# Side-chain changes in a minibinder against mycothiol acetyltransferase

The starting design is an 81-residue minibinder that rests its first and third helices against mycothiol acetyltransferase from Rhodobacterales. All structures here are computer predictions, and all outcomes are calculated from the modelled interface rather than measured.

Target sequence: MSILNLAGPDDINRVLPMIASYHAHAGIQTTEQQRRDALTALYGEDIQAAIWLIGPARAPVGYIAVSFGFSIELGGRDAFIDEFFIRDAVRGRGMGSQALHLILPMLKQMGIKAVHMEVDHQNTAAAKLYERAGFRARSQNYLMTRTM

Starting design: MRIFDFFRELFEKNPELYKLGKQLIEMLEKHPEDSKKYKKIKKILYRLLRIFFRNQSSGNFDDDDETDDRDLDEIKELIEE

The predicted pose of the binder on its target:
Amino acid sequence: MSILNLAGPDDINRVLPMIASYHAHAGIQTTEQQRRDALTALYGEDIQAAIWLIGPARAPVGYIAVSFGFSIELGGRDAFIDEFFIRDAVRGRGMGSQALHLILPMLKQMGIKAVHMEVDHQNTAAAKLYERAGFRARSQNYLMTRTM
Amino acid sequence: MRIFDFFRELFEKNPELYKLGKQLIEMLEKHPEDSKKYKKIKKILYRLLRIFFRNQSSGNFDDDDETDDRDLDEIKELIEE
């Protein structure tokens, strides 16, 4: 059974409720219109990003949102896992690990040289999951953001 | 760089889907990005990409294979419109 399905423009109404749930869970303040505008832009002409739905195609239980970029340091195109969400009711059943083990080889086949993500410093369970999947912390660096 | 340029490279790595993907991208490039035809072709292209990624992500193909075959036939029909 496939547990990753690429979301297209026709899937926006299926993805929006899960994004709303993730943002509420994570304390991220967005409105329904802001989330809809973001997905509309994602499927626009200049955005380098994609979303995969996690779980059965007719009953997804989560999603992975990925943006694509370039890293001179790492020698080519790279990817950033922007959002990664599994519904609470199905957590602990290995679906996060399964999704990572499927998406990372897919990204490698797409020519991606490195995959990045942020993990909450206090979320040791997520950090262990990512370390088992081959991620390593870059402890000499932290992310700085300026809103434009 | 447009997202479909990235997907073009992806299709070249899967010969089974290469011909259809190339046709869709060529059709897409012939239309203005705000046109009704461009939007229709874009939706069809995402359906083809979904099949491609499902074939890469599935460890078991028994019930997804039949769905993929139907979707491919439908895509071929839509291209001929």

Target residues are always marked as such; all others belong to the binder. At the start of helix 1, I3 lies against target Q48. F6 meets target F68, R77 and M110, and L10 also touches that methionine.

On helix 3, Y46, M49's precursor L49, and F53 gather around target L6, with F53 extending to target W52, M106 and M110. Polar contacts flank this hydrophobic patch. K42 hydrogen-bonds to the backbone of target Y43, K43 forms a salt bridge with target D10, and R50 forms one with target D11. Farther along, R54, Q56 and S57 hydrogen-bond to target N5, Q109 and S2, respectively.

Each design is built from and compared with the current lead, the best design so far.

## Design 1: E9W/K42E/Y46F/L49M

E9W/K42E/Y46F/L49M is disfavored by the calculation. The binder cannot be placed reliably, so its new contacts are unknown. Glutamate cannot donate a hydrogen bond as K42 can, which may cost the link to target Y43, but any of the changes could contribute. The starting design remains the current lead.

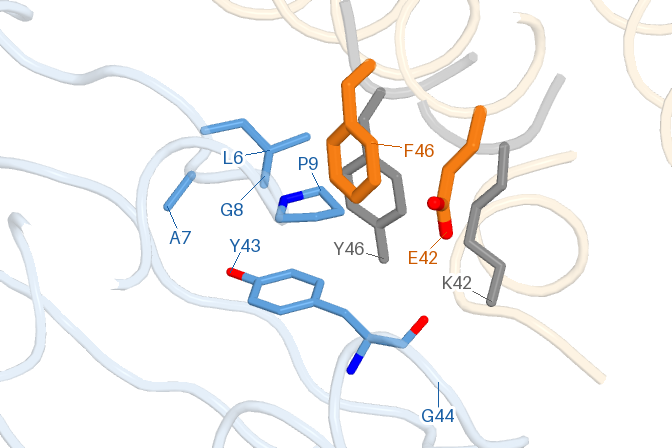
Y46F and K42E near target L6, P9 and Y43, with old side chains in gray, new ones in orange and target residues in blue. Only one of the repeated predictions is pictured each time, with dashes for its possible hydrogen bonds; the text goes by what most predictions agree on, which may be fewer bonds.

## Design 2: F6H/Y38H/L49M/S57E

The calculation favors F6H/Y38H/L49M/S57E. E57 keeps serine's hydrogen bond to target S2 and adds bonds to the backbone of target I3 and L4, plausibly because its longer side chain brings a carboxylate within reach of backbone NH groups. H6 leaves target M110 but hydrogen-bonds to target Q48 and, through its backbone, to target R77. Next door, F7 gains contact with target W52 and F68.

M49 touches target L6 as leucine did, and position 38 makes no lasting contact before or after. No single change can take the credit, and all four carry forward in the current lead.

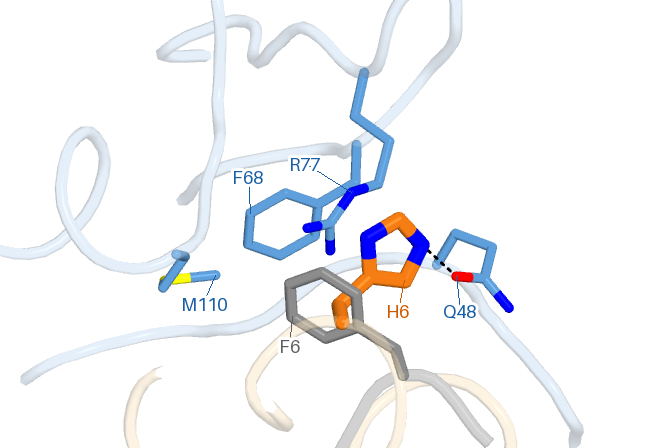
F6H among target Q48, F68, R77 and M110.

## Design 3: I3V/M49L/R50E/E57Q

I3V/M49L/R50E/E57Q comes out disfavored. Q57 retains the backbone bonds but loses the hydrogen bond to target S2, while E50 brings a negative charge to a position near target D11. V3 and L49 keep their predecessors' partners, yet F7 comes away from target W52 and F68, and H6 loses its backbone bond to target R77. The cost may be spread over both helices.

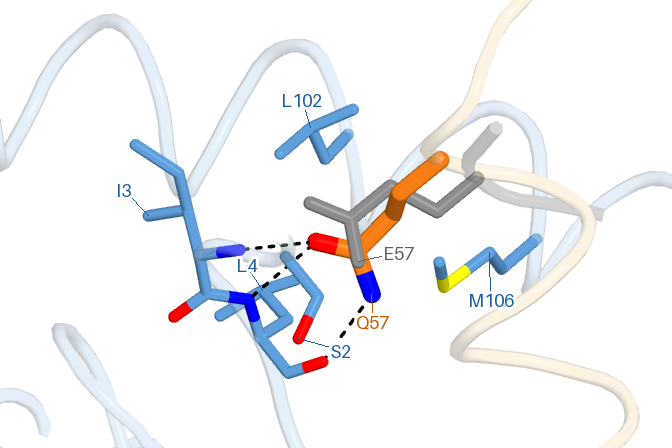
E57Q beside target S2, I3, L4, L102 and M106.

## Design 4: L10F/Y46F

The calculation is about neutral on L10F/Y46F. F10 trades target M106 for target M110, and F46 trades target L6 for target I47. Elsewhere, F53 gains target M110 while I3 loses target F68. Contacts seem to be redistributed without net benefit, and neither change is kept.

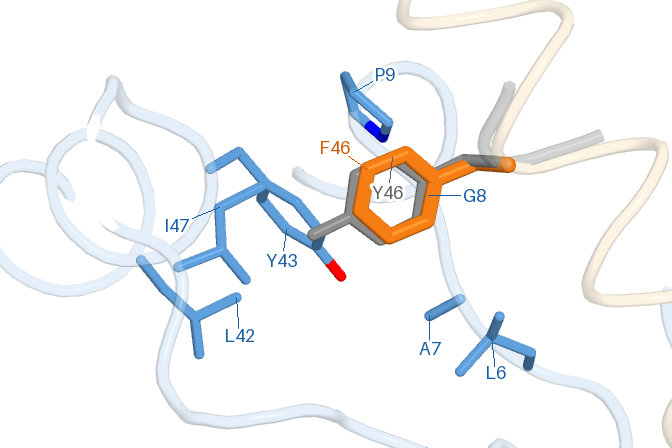
Y46F with target L6, G8, P9, Y43 and I47.

## Design 5: R2K/F7Y

R2K/F7Y is disfavored, and its placement on the target is uncertain. In the current lead, R2 touches target D46 and F7 nestles against target W52, F68 and M110. A tyrosine hydroxyl may be costly to bury among those largely nonpolar side chains, although its effect cannot be separated from that of R2K.

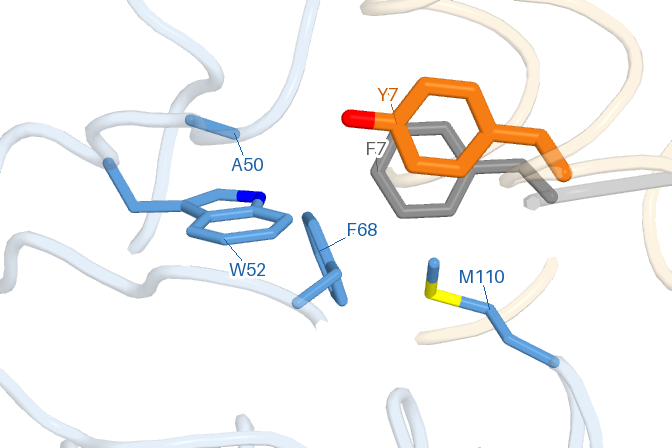
F7Y near target A50, W52, F68 and M110.

## Design 6: H6R/E9Q/K42Y/R50L

The calculation strongly disfavors H6R/E9Q/K42Y/R50L and yields no dependable arrangement of the two chains. The changes put at risk the hydrogen bonds from H6 to target Q48 and from K42 to target Y43. R6 would also bring a positive charge near target R77, a possible source of repulsion.

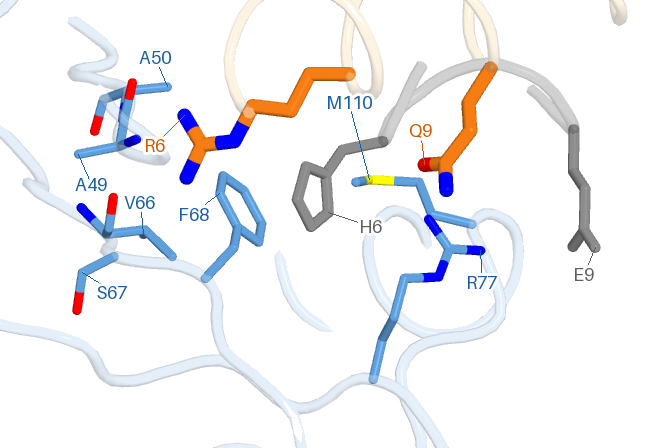
H6R and E9Q laid onto the earlier design's pose, near target F68, R77 and M110.

## Design 7: K43R/M49F/R50N/F53M

K43R/M49F/R50N/F53M is also disfavored by a wide margin. Its position is too uncertain to read new contacts from. M49 and F53 both cover target L6 in the current lead, so adding a ring at one site and removing it at the other may spoil the fit. R43 retains the charge that pairs with target D10, though in a different shape.

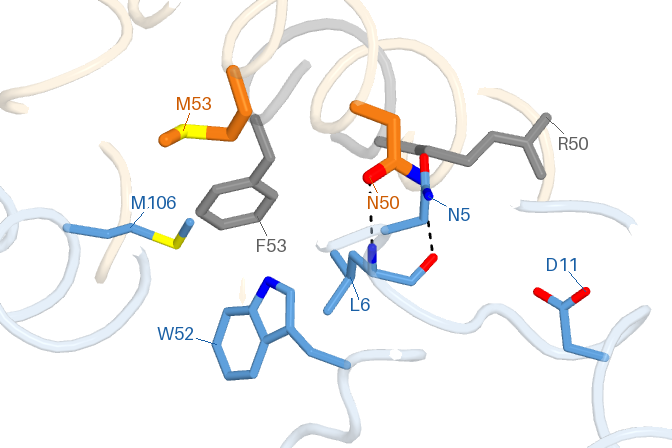
R50N and F53M with target N5, L6, D11, W52 and M106.

## Design 8: H6W/K13H

With H6W/K13H, the design is disfavored. W6 spreads across target I47, Q48, F68 and R77 without histidine's hydrogen bonds, and both I3 and F7 lose target F68. The bulky indole may be crowding its neighbors off that ring. H13 gives up only a glancing contact with target Q109, making position 6 the likelier cause.

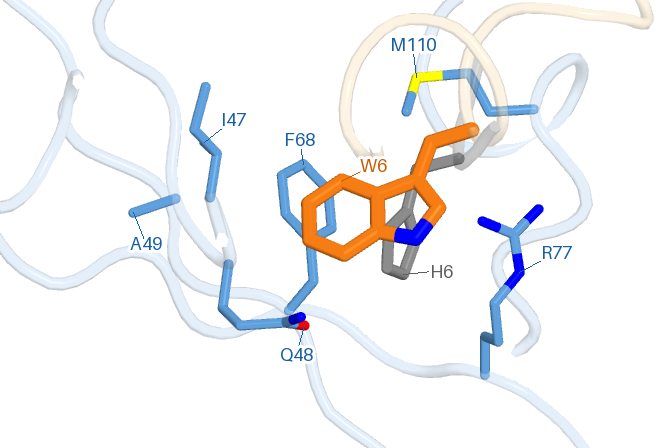
H6W among target I47, Q48, F68 and R77.

## Design 9: L10Y/Y46M/R50E/R54Y

L10Y/Y46M/R50E/R54Y is heavily disfavored, with no trustworthy model of the complex. It removes the ring lying over target G8 and P9 and the arginine bonded to target N5. It also makes helix 3 more negative near target D10 and D11. Any of these could matter, as could the tyrosine at position 10.

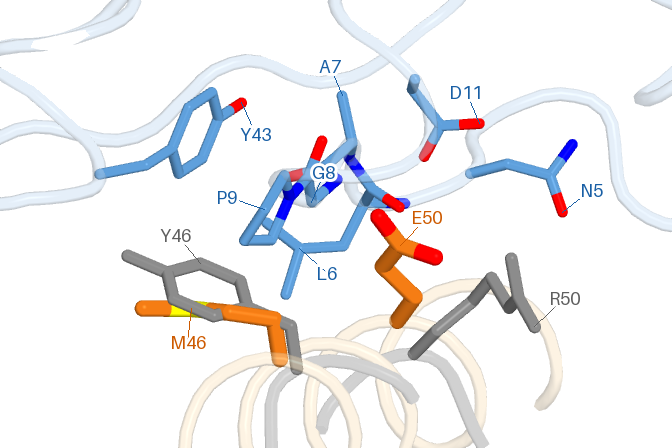
Y46M and R50E overlaid on the earlier design's pose, beside target L6, P9, D11 and Y43.

## Design 10: R2Q/E9P/Y46N/R47K

The calculation strongly disfavors R2Q/E9P/Y46N/R47K and leaves the binder's position unresolved. Small, polar asparagine is unlikely to replace the broad contact of Y46 with target L6, G8, P9 and Y43. That is only one candidate, since the residues touching target D46 and M110 change too.

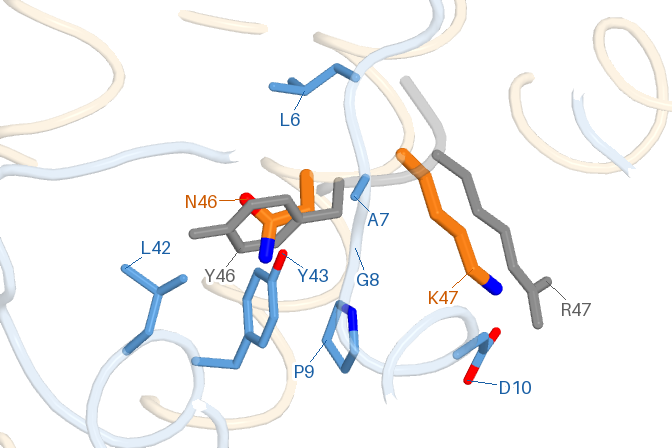
Y46N and R47K near target L6, P9, D10 and Y43.

## Design 11: R2A

R2A alone is neither favored nor disfavored. Arginine rests against target D46, whereas alanine hydrogen-bonds to it through the binder's backbone. The long, charged side chain therefore appears dispensable here. The current lead keeps R2.

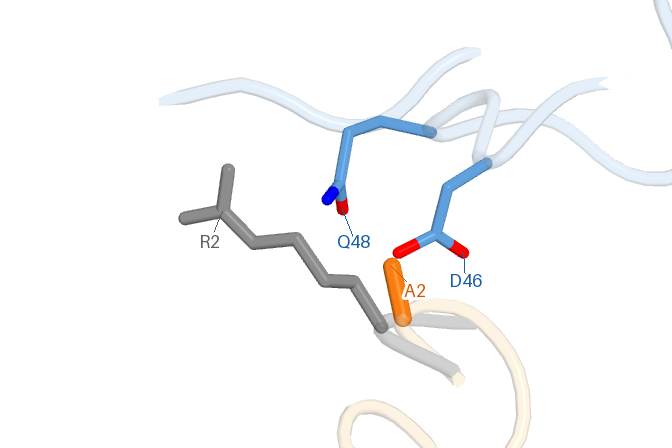
R2A beside target D46 and Q48.

## Design 12: H6I

The single change H6I is favored by the calculation. Isoleucine gives up histidine's hydrogen bonds and fits against target Q48, F68 and R77. Nearby, R2 gains contact with target Q48, and I3 with target A49.

Glutamine and arginine have polar tips, but their hydrocarbon stems can support nonpolar packing. A compact hydrophobic residue may suit this surface well enough to outweigh the lost bonds. I6 joins the current lead.

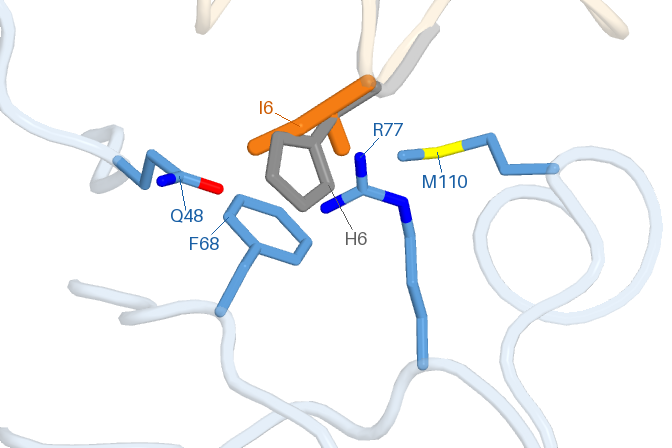
H6I with target Q48, F68, R77 and M110.

## Design 13: K13P/R50Y

K13P/R50Y is sharply disfavored. In the current lead, R50 forms a salt bridge with target D11. Y50 instead hydrogen-bonds to target N5, while R54 loses its own bond to that residue and M49 loses target L6. P13 makes no stable target contact and may distort helix 1, because proline lacks the backbone NH that helical hydrogen bonding needs. Either change could be responsible.

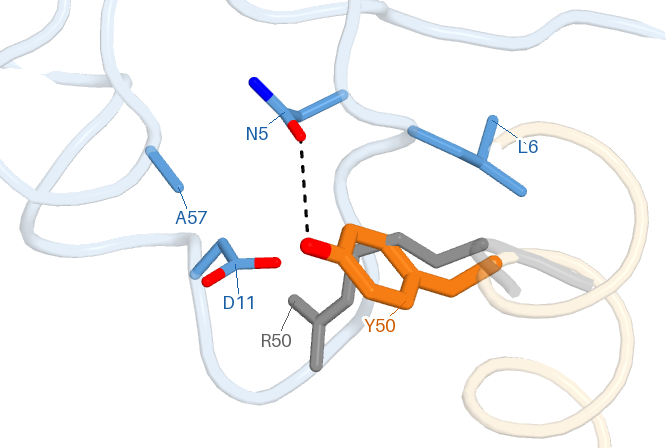
R50Y near target N5, L6 and D11.

## Design 14: Y46F/F53L

The calculation disfavors Y46F/F53L. F46 no longer reaches target L6, while L53 keeps the same partners with a smaller side chain. On helix 1, I3 loses target A49 and F7 loses target F68. Y46F was part of a neutral pair in design 4, so suspicion falls on F53L, though the backgrounds differ.

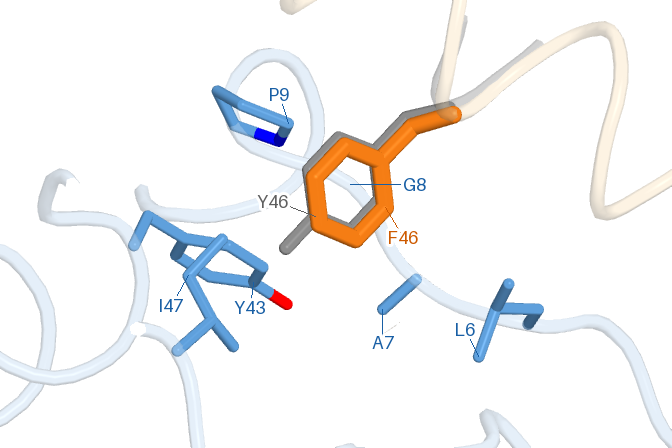
Y46F beside target L6, G8, P9 and Y43.

## Design 15: I3N/F7M

I3N/F7M is disfavored by a large margin, and no reliable docking emerges. In the current lead, I3 and F7 share target F68, with I3 also touching target Q48 and A49. A polar amide and a flexible methionine probably cover this area less well.

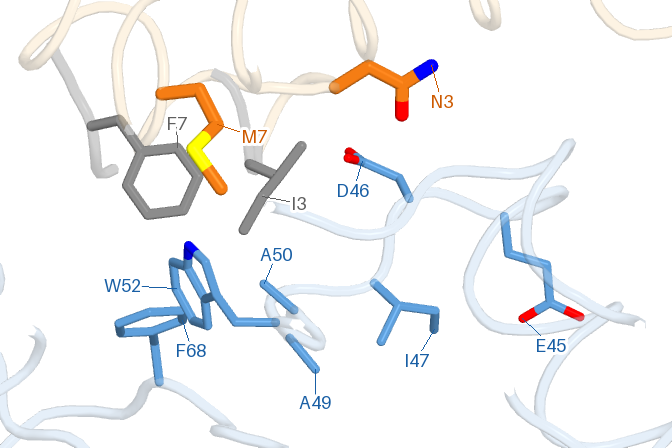
I3N and F7M placed on the earlier design's pose, near target A49, A50, W52 and F68.

## Design 16: F7L/F53V

For F7L/F53V, the result is strongly disfavored, again without a credible placement. The two phenylalanines approach target W52 from different helices. Both replacements remain hydrophobic, which suggests that size or aromatic shape matters at one or both sites.

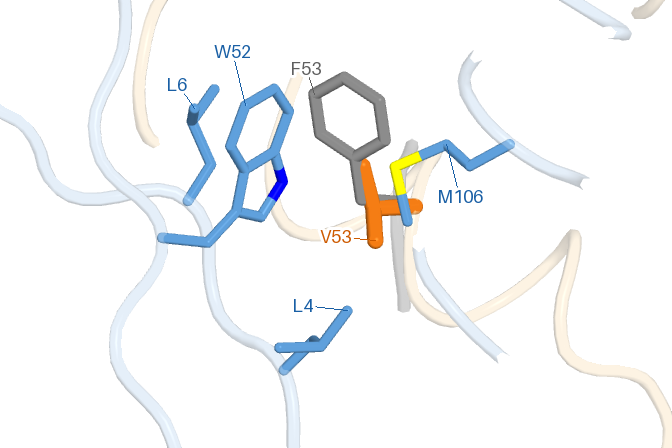
F53V with target L4, L6, W52 and M106.

## Design 17: L10V

On its own, L10V is disfavored. Valine still touches target Q109 and M110, but I3 loses target A49, so the contacts offer only a partial explanation. Valine is shorter and less suited to helices than leucine, and may alter how helix 1 sits.

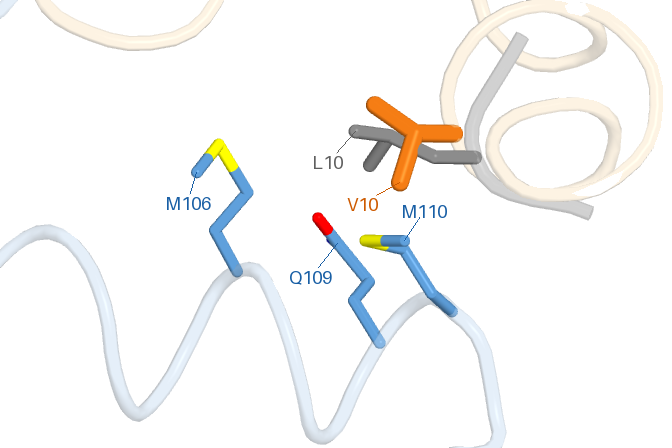
L10V near target M106, Q109 and M110.

## Design 18: D5E/E9P

D5E/E9P is favored by the calculation and becomes the current lead. Position 5 has no consistent target contact in either form, and P9 touches target M110 as glutamate did. The differences lie elsewhere: L10 gains target M106, F53 gains target M110, and R50 exchanges its salt bridge to target D11 for contact with target N5.

Proline may reshape helix 1 in a way that improves packing, but neither change is tested alone. E9P also appeared in the strongly disfavored design 10, a reminder that a group's outcome need not apply to each member.

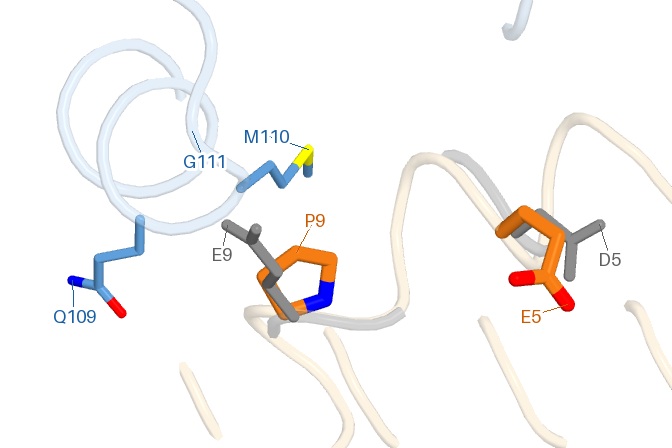
E9P and D5E, shown with target Q109, M110 and G111.

## The resulting design

Design 18 is the best overall. It carries D5E/F6I/E9P/Y38H/L49M/S57E, is strongly favored over the start, and has a confidently predicted interface.

Final sequence: MRIFEIFRPLFEKNPELYKLGKQLIEMLEKHPEDSKKHKKIKKILYRLMRIFFRNQESGNFDDDDETDDRDLDEIKELIEE

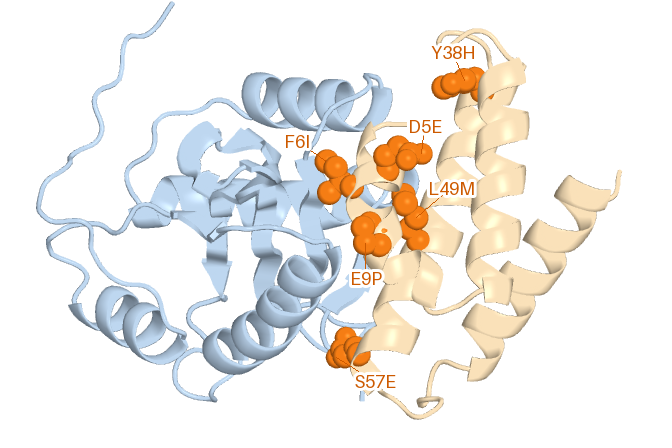
The whole final complex, with the target in pale blue, the binder in pale orange and side chains that differ from the start as orange spheres.

## What this target wants from a binder

The predictions favor a hydrophobic face shared between two helices. F7 and F53 supply aromatic rings against target W52 and M110, while I3 and a compact, nonpolar I6 cover target F68. Leucine is preferred to valine at position 10, and an aromatic residue at 46 appears to suit the surface around target P9 and Y43. M49 adds cover over target L6.

Around that face, the favored models use polar side chains: K42 for the backbone of target Y43, a positive K43 for target D10, R54 for target N5, Q56 for target Q109, and E57 for the backbone of target I3 and L4. None of these is tested in isolation. Position 2 tolerates alanine, and the best design manages without the salt bridge from R50.

The calculations argue against shrinking F7 and F53, adding polar groups at 3 or 7, putting tryptophan or arginine at 6, or removing the ring at 46. Proline needs judging by site and context, since it appears in the best design at 9 and in a strongly disfavored one at 13. These cautions come from combined changes, so the clearest predicted preferences are those tested singly: isoleucine over histidine at 6 and leucine over valine at 10.